The target was a DUF2949 domain-containing protein from Cyanobacteriota, and the sequence used may represent a single domain. Its site consisted mostly of helices, with an adjoining loop, and presented a mixture of aromatic, aliphatic and charged side chains.

Target sequence: MEFNSISTEFSQFLQQEIALSRDDLAVALNNRQSPGDPIPMLLWQYGLISRSQLQRIWDWLDAQIQFQFP

The starting binder was a 116-residue nanobody: EVKLVESGGGLVQPGGSLRLSCAASGSISNYWFMGWYRQTPGKQRDLVADISSGGITFYGDSVKGRFTISRDNTKNTVYLQMNSLKPEDTAVYYCYGVRRDLRRYWGQGTQVTVSS

A model of the two together, with the target as the first chain:
């Protein structure tokens, strides 16, 4: 993949817990307009995840932020 | 300086109505989603309703058909119209928003009490 722009942990979460296929994840990664485009919102915009799956992603991200320094 | 300010909570009889407002600091265009969660003592916060930046709405099953979420971009405000209120709707209602950094931001909460 040309852009290795998401962590291995996040990629594993998306594929294992959210059940995204590798191909669906690649759609979002390959269609970024800039490195800062948020992958969860691209997945949502492309219809690849539901509102409830987006909630689970936000919950996971909040847990990661809590372990990071401010 | 992210700030979400709720208003409109209070005491109401069963079958009554309330309208909650949430005023956001800065432009509401900075939010991917805005909406409301509620929490009763000893339980986790549950989604009540939210609305995406594109205007797509979502409702929890227990409020569908009774509550309506809307947004006013000119006032940077999101509204929750709550009709046909039941005692089970008694909770602290929290405004929330997801900004472009994907962080969820929360208001202070406003108490809604439905009791005869």
């Amino acid at each position: 993949m040309e852009f290795n722009s998401i962590s291995t942990e996040f990629s594993q979460f998306l594929q294992q817990e959210i059940a995204l296929s590798r191909d669906d994840l690649a759609v979002a990664l390959n269609n970024r307009q800039s490195p800062g485009d948020p992958i969860p919102m691209l997945l949502w915009q492309y219809g690849l995840i539901s509102r409830s799956q987006l909630q689970r992603i936000w919950d996971w991200l909040d847990a990661q932020i809590q372990f990071q320094f401010p | 300086e992210v700030k979400l300010v709720e208003s409109g909570g209070g005491l109401v009889q069963p079958g009554g109505s309330l309208r909650l407002s949430c005023a956001a600091s800065g432009s509401i265009s900075n939010y991917w989603f805005m909406g409301w969660y509620r929490q009763t003592p000893g339980k986790q916060r549950d989604l009540v309703a939210d609305i995406s930046s594109g205007g797509i709405t979502f409702y929890g099953d227990s409020v569908k058909g009774r509550f309506t979420i809307s947004r006013d971009n000119t006032k940077n405000t999101v509204y929750l119209q709550m009709n046909s209120l039941k005692p089970e709707d008694t909770a602290v209602y929290y405004c929330y928003g997801v900004r472009r950094d994907l962080r969820r931001y929360w208001g202070q909460g406003t108490q809604v009490t439905v009791s005869s």

All structures and outcomes were computed, so statements about binding express predicted interface quality without experimental support. Residues are numbered sequentially along each chain, not by an antibody scheme. Each candidate was made from, and compared with, the best design so far, called the template.

## Candidate 1: Leu102→Ile

In the binder's CDR3, Leu102 lay against target Pro38, Pro40, Met41 and Leu61. On mutation to isoleucine, predicted binding stayed about the same, and the template was retained. The new side chain kept all these partners except Met41, suggesting that this one contact mattered little.

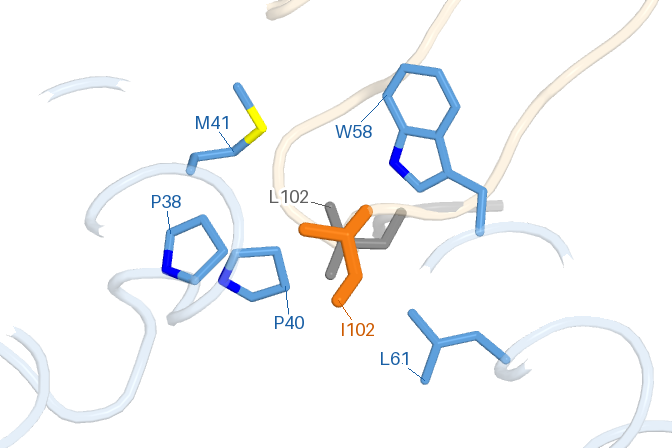
Leu102→Ile, with the old side chain in gray, the new one in orange, and target Pro38, Pro40, Met41, Trp58 and Leu61 in blue. Dashes in these pictures mark polar contacts in a single prediction; the text goes by what most predictions agree on, which may be fewer bonds.

## Candidate 2: Phe33→Ile, Val98→Ile, Arg104→Met

Phe33 in CDR1 contacted target Met41, Trp44, Arg51, Leu54 and Trp58. In CDR3, Val98 and Arg104 both touched target Trp58, and the arginine formed salt bridges with target Asp59 and Asp62. With these mutations, the nanobody was expected to bind less avidly, and they were discarded. No reliable binding arrangement emerged. Loss of the ring or the charge could have been responsible, but the effects were not separable.

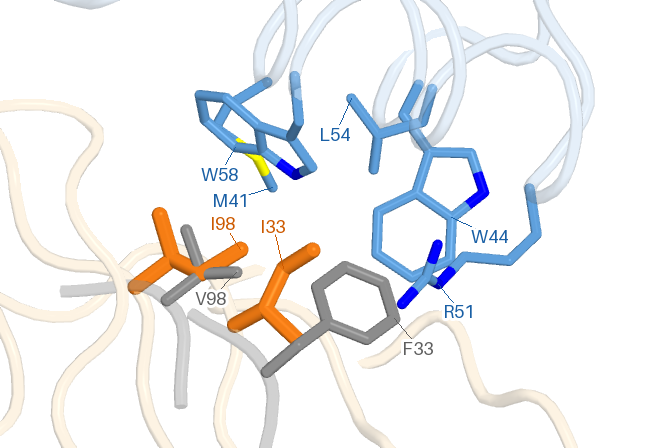
Phe33→Ile and Val98→Ile beside target Met41, Trp44, Arg51, Leu54 and Trp58.

## Candidate 3: Trp32→Met, Tyr96→Trp, Arg104→Met

Trp32 in CDR1 rested on target Pro38 and Met41. In CDR3, Tyr96 hydrogen-bonded to target Arg51, while Arg104 paired with the two target aspartates. Predicted affinity after these mutations stood below that of the template, which remained in place. The complex could not be modelled with confidence. Arg104→Met was shared with the previous candidate, making it a suspect without establishing its role.

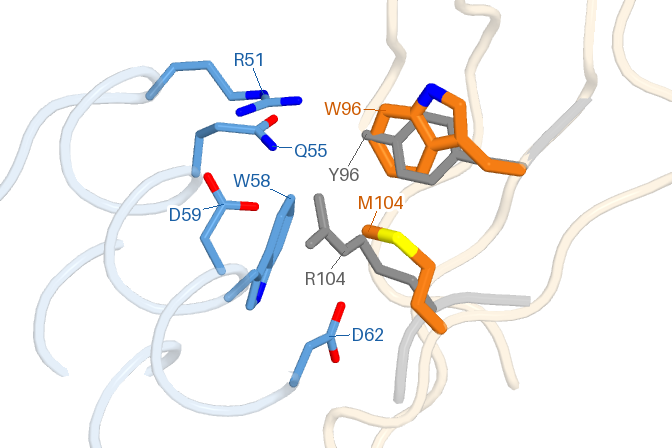
Arg104→Met and Tyr96→Trp laid onto the template's pose, near target Arg51, Trp58, Asp59 and Asp62.

## Candidate 4: Trp32→Met, Phe58→Arg, Arg103→Trp

Binder Trp32 met target Pro38 and Met41, Phe58 in CDR2 lay against target Trp44 and Arg51, and Arg103 in CDR3 touched target Ile65. The variant was predicted to bind worse and was dropped. Its placement on the target was uncertain. It had lost two contacting aromatic side chains and may have brought a positive charge near target Arg51, any of which could have hurt.

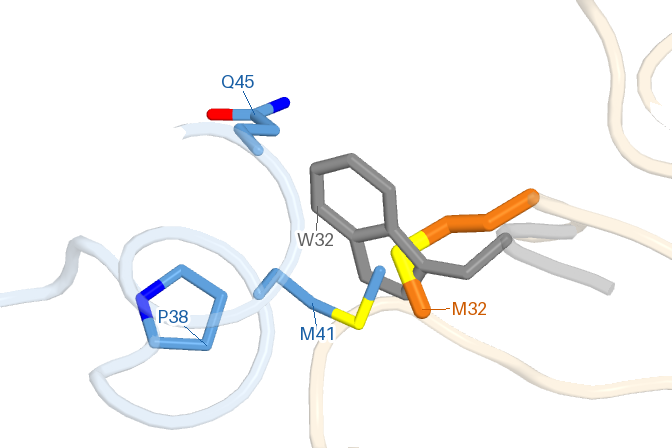
Trp32→Met superimposed on the template's pose, with target Pro38, Met41 and Gln45.

## Candidate 5: Asn30→Ser

Asn30 in CDR1 had no consistent contact with the target. For its mutation to serine, the computed verdict on binding was strongly favorable, and this candidate became the template.

Ser30 made no consistent contact either, but its neighbors changed partners. Binder Trp32 left target Pro38 and gained Pro40, Trp44 and Leu54. Binder Phe33 lost target Met41, and binder Tyr96 lost its hydrogen bond to target Arg51. The serine probably acted indirectly, allowing CDR1 to seat its tryptophan more fully on the hydrophobic surface.

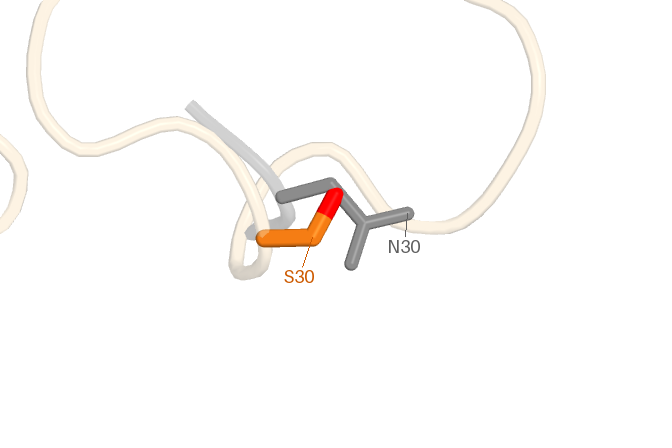
Asn30→Ser, with no target residue near enough to be drawn.

## Candidate 6: Gly54→Asp, Arg100→Lys, Asp101→Asn

Gly54 in CDR2 and Asp101 in CDR3 had no regular target partners. Binder Arg100 formed a salt bridge with target Asp37, hydrogen-bonded to the backbone of Gly36 and touched Pro38 and Met41. The combination was predicted to be a large setback and was not kept. No dependable complex was obtained. Lysine may have reproduced the arginine's interactions poorly, or replacing the flexible glycine may have strained CDR2.

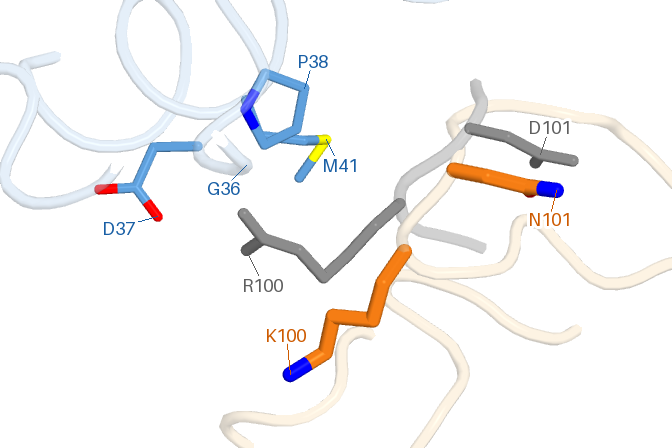
Arg100→Lys and Asp101→Asn beside target Gly36, Asp37, Pro38 and Met41.

## Candidate 7: Val98→Ala, Asp101→Asn, Leu102→Ser

Within CDR3, Val98 touched target Trp58, Asp101 had no regular partner, and Leu102 lay on target Pro38, Pro40 and Leu61. Predicted binding went up, and all three mutations entered the template.

The new residues only grazed the target: Ala98 at Trp58, Asn101 at Gly36 and Pro38, and Ser102 at Pro38 and Leu61. Elsewhere, binder Tyr37 gained packing against target Gln55, as did binder Ser52 against target Trp44. Binder Arg100 lost its hydrogen bond to target Gly36, and binder Arg104 its salt bridge to target Asp59. These mixed changes did not clearly explain the gain, and no single mutation could be credited.

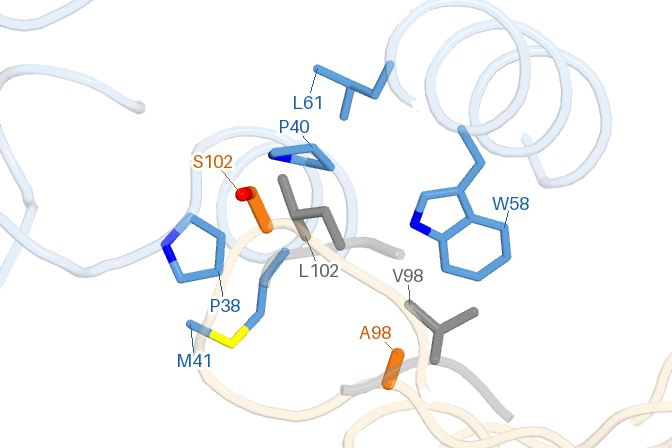
Leu102→Ser and Val98→Ala with target Pro38, Pro40, Met41, Trp58 and Leu61.

## Candidate 8: Trp32→Phe

Binder Trp32 now contacted target Pro40, Met41, Trp44, Leu54 and Trp58. With phenylalanine there, the nanobody was expected to bind far less avidly, so tryptophan stayed. The smaller ring no longer reached target Leu54, although binder Ala98 settled against target Trp58 and binder Arg104 regained target Asp59. The full indole apparently filled this surface better than a single ring could.

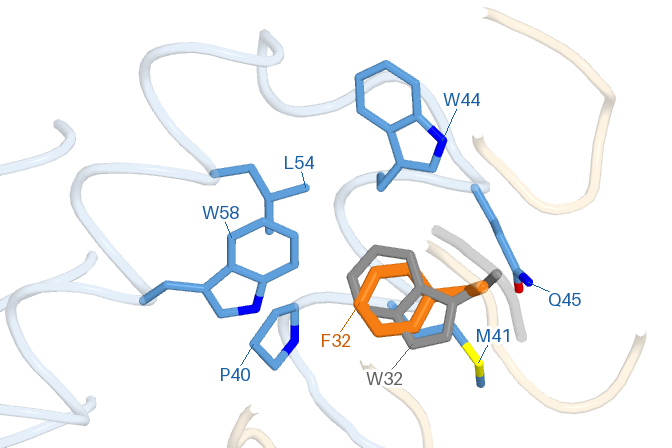
Trp32→Phe among target Pro40, Met41, Trp44, Leu54 and Trp58.

## Candidate 9: Arg100→Tyr

Binder Arg100 paired with target Asp37 and leaned on Met41. Computed affinity after the mutation stood roughly level with that of the template, which was kept. Tyr100 only brushed target Gly36 and Pro38, while binder Ser102 gained contact with target Pro40 and a backbone hydrogen bond to target Trp58. The salt bridge was perhaps dispensable, or its loss was offset by these additions.

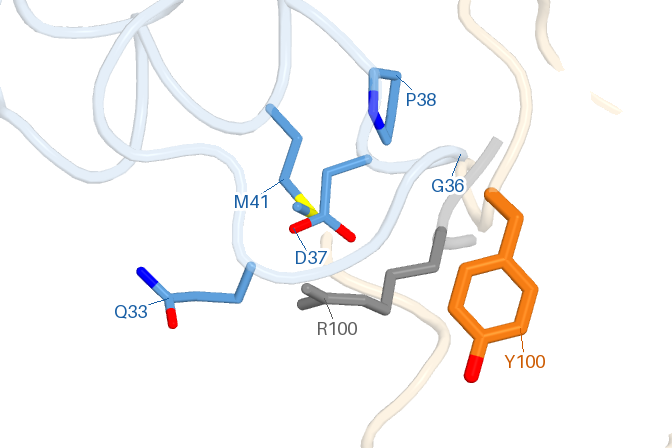
Arg100→Tyr near target Gly36, Asp37, Pro38 and Met41.

## Candidate 10: Trp32→Ile

This mutation put a branched aliphatic side chain in place of the CDR1 indole that lay among target Pro40, Met41, Trp44, Leu54 and Trp58. The variant was predicted to bind much worse and was rejected. It could not be placed reliably. Together with the phenylalanine result, this suggested that the position depended on size and shape as well as hydrophobicity.

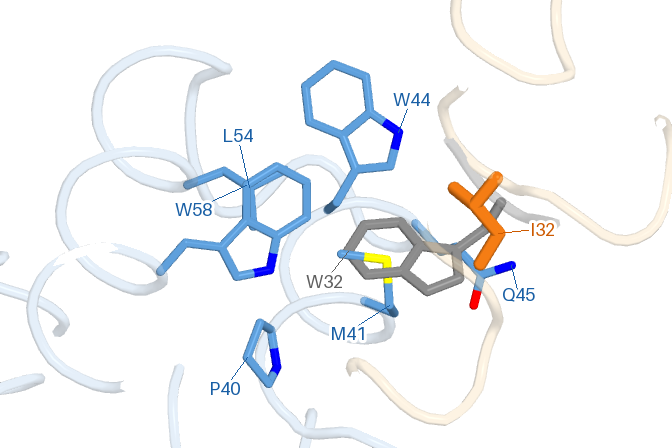
Trp32→Ile among target Pro40, Met41, Trp44, Leu54 and Trp58.

## Candidate 11: Tyr96→Arg

Tyr96, at the base of CDR3, rested against target Trp58. For arginine at this position, the predicted verdict was strongly unfavorable, and the template stood. The binding geometry was unresolved. The mutation probably sacrificed aromatic packing and may have placed a like charge near target Arg51.

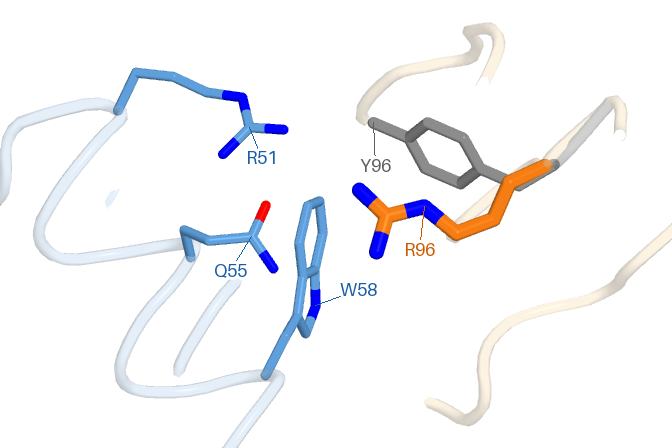
Tyr96→Arg laid onto the template's pose, with target Arg51, Gln55 and Trp58.

## Candidate 12: Phe33→Arg, Phe58→Ser, Arg100→Lys

Binder Phe33 and Phe58 both contacted target Trp44 and Arg51, with the former also reaching Leu54 and Trp58. Binder Arg100 engaged target Asp37 and Met41. In the predictions, the set was a major setback, and it was abandoned. No trustworthy complex resulted. Replacing two rings with polar groups was a plausible cause, although Arg100→Lys, also present in candidate 6, could have contributed.

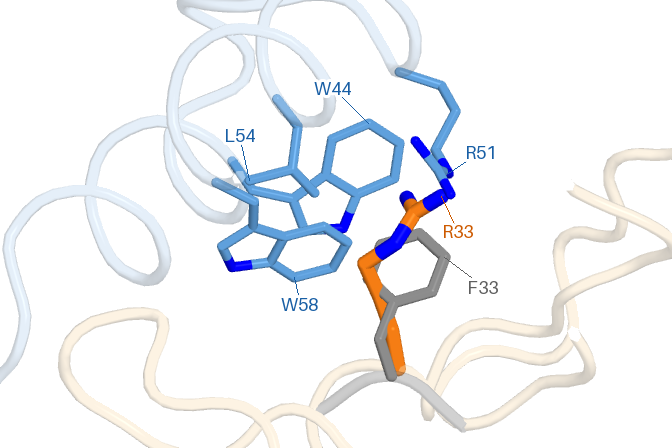
Phe33→Arg overlaid on the template's pose, with target Trp44, Arg51, Leu54 and Trp58.

## Candidate 13: Arg104→Lys

Binder Arg104 lay against target Trp58 and formed a salt bridge with Asp62. On mutation to lysine, predicted binding fell sharply, and arginine was retained. The new contacts could not be assigned. Since the charge was preserved, the loss pointed to arginine's flat guanidinium group, which can stack on a ring while donating several hydrogen bonds.

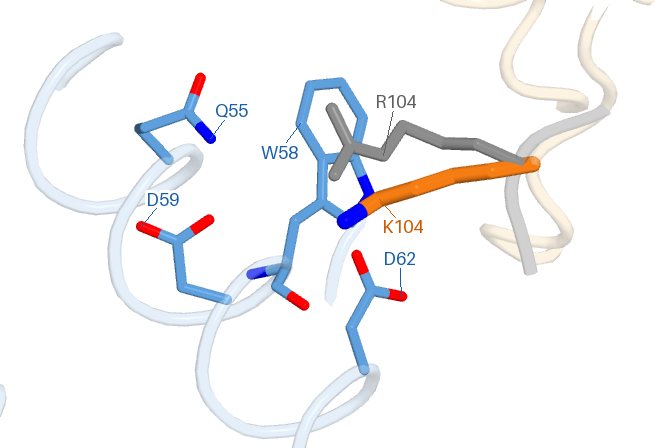
Arg104→Lys laid onto the template's pose, with target Gln55, Trp58, Asp59 and Asp62.

## Candidate 14: Phe58→Asp

The ring of binder Phe58 touched target Trp44 and Arg51. With aspartate in its place, the nanobody was expected to bind less tightly, and the mutation was not adopted. Asp58 still touched target Arg51, without forming a salt bridge, but lost Trp44. Binder Ile56 picked up contact with that tryptophan, apparently too little to replace the aromatic packing.

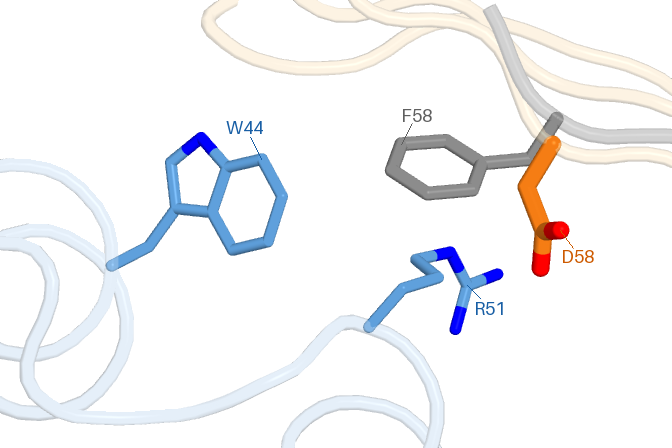
Phe58→Asp beside target Trp44 and Arg51.

## Candidate 15: Arg104→Glu

This mutation reversed the charge of the CDR3 residue that engaged target Trp58 and Asp62. Modelled affinity stood far below that of the template, which was unchanged. No credible binding mode was found. Repulsion from target Asp59 and Asp62 was plausible, but the lysine result suggested that losing the guanidinium group was already costly.

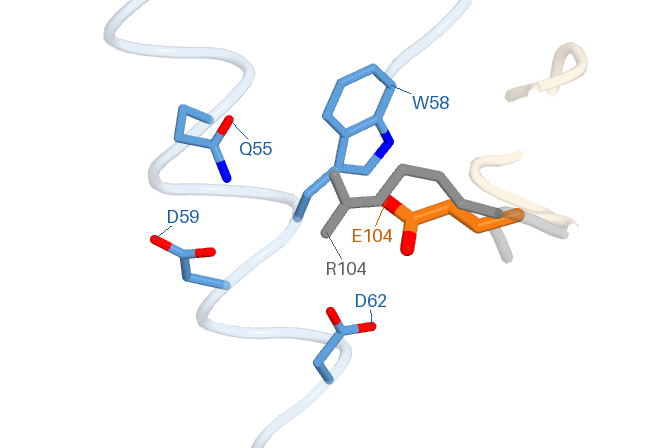
Arg104→Glu superimposed on the template's pose, with target Gln55, Trp58, Asp59 and Asp62.

## Candidate 16: Ser102→Tyr

Binder Ser102 made only glancing contact with target Pro38 and Leu61. The tyrosine variant was predicted to bind better and became the template. Tyr102 packed against target Phe10, Pro38, Pro40 and Leu61 and hydrogen-bonded to the backbone of Ile39. Leucine, isoleucine and serine had all been accommodated here, so bulk did not seem essential. Tyrosine probably helped by combining longer reach with a polar anchor.

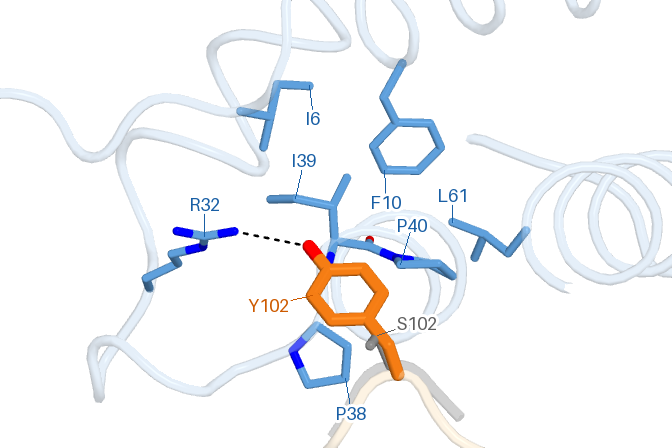
Ser102→Tyr with target Phe10, Pro38, Ile39, Pro40 and Leu61.

## Candidate 17: Ser52→Glu, Phe58→Leu, Tyr102→Phe

In CDR2, Ser52 touched target Trp44, and Phe58 touched both Trp44 and Arg51. Binder Tyr102 supplied its new packing and the hydrogen bond to target Ile39. The computed verdict on these mutations was strongly unfavorable, and none was carried forward. The complex was too uncertain to interpret. Crowding at target Trp44, loss of the CDR2 ring and removal of the tyrosine hydroxyl were all possible causes.

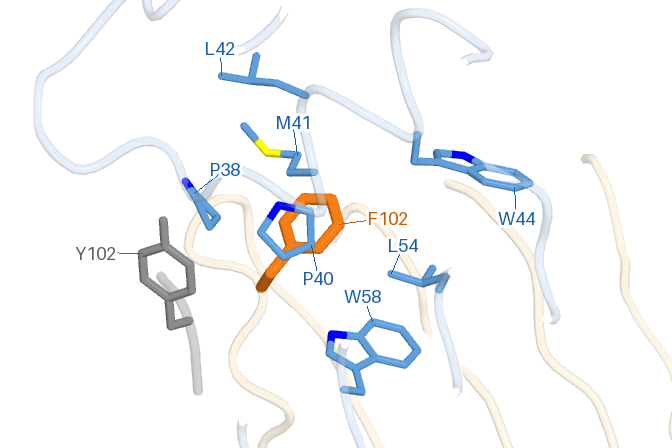
Tyr102→Phe laid onto the template's pose, with target Pro38, Pro40, Met41, Trp44 and Trp58.

## Candidate 18: Phe33→Tyr

Binder Phe33 sat among target Trp44, Arg51, Leu54 and Trp58, and this mutation added a single hydroxyl to its ring. It was predicted to be a severe setback, so phenylalanine remained. No reliable structure showed why, but the hydroxyl may have lacked either room or a hydrogen-bonding partner.

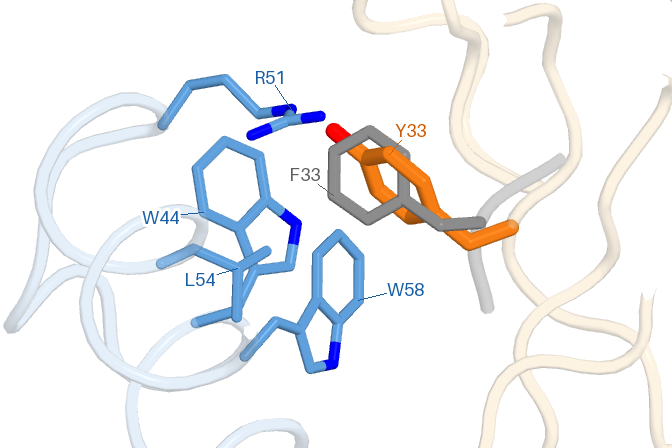
Phe33→Tyr overlaid on the template's pose, with target Trp44, Arg51, Leu54 and Trp58.

## The final design

Candidate 16 was the best design overall, with a confidently modelled interface and far better predicted binding than the starting nanobody. It carried Asn30→Ser, Val98→Ala, Asp101→Asn and Leu102→Tyr, the last reached by way of serine.

Final sequence: EVKLVESGGGLVQPGGSLRLSCAASGSISSYWFMGWYRQTPGKQRDLVADISSGGITFYGDSVKGRFTISRDNTKNTVYLQMNSLKPEDTAVYYCYGARRNYRRYWGQGTQVTVSS

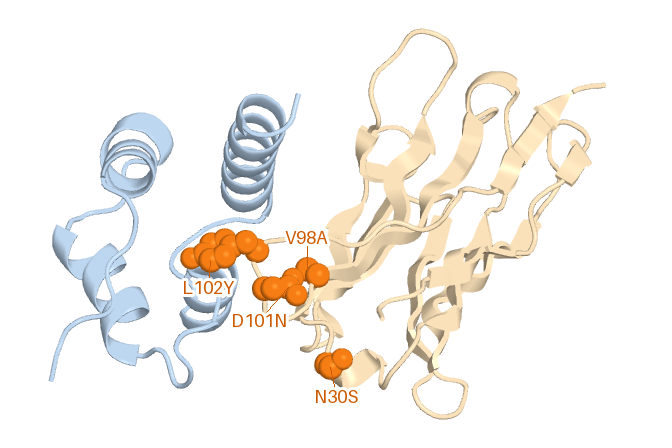
The final complex, with the target in pale blue, the binder in pale orange and the side chains that differ from the start as orange spheres.

## What the target wants from a binder

The predictions favored aromatic coverage of the surface formed by target Pro40, Met41, Trp44, Leu54 and Trp58. On the binder, this meant tryptophan at 32, phenylalanine at 33 and 58, and tyrosine at 96, supported by a noncontacting serine at 30. Tyrosine at 102 extended the interface to target Phe10 and the backbone of Ile39.

Among the polar contacts, the predictions specifically favored binder Arg104 against target Trp58 and Asp62, whereas binder position 100 accepted arginine or tyrosine. Binder Asp50 paired with target Arg51, and framework Tyr37 hydrogen-bonded to target Arg51 and Gln55, but neither was tested by mutation.

The binder changes to avoid, according to the predictions, were smaller side chains at 32, aspartate at 58, arginine at 96 and charge reversal at 104. Even the conservative Trp32→Phe, Phe33→Tyr and Arg104→Lys carried large predicted penalties, suggesting that these positions needed a particular shape as well as a suitable chemical class.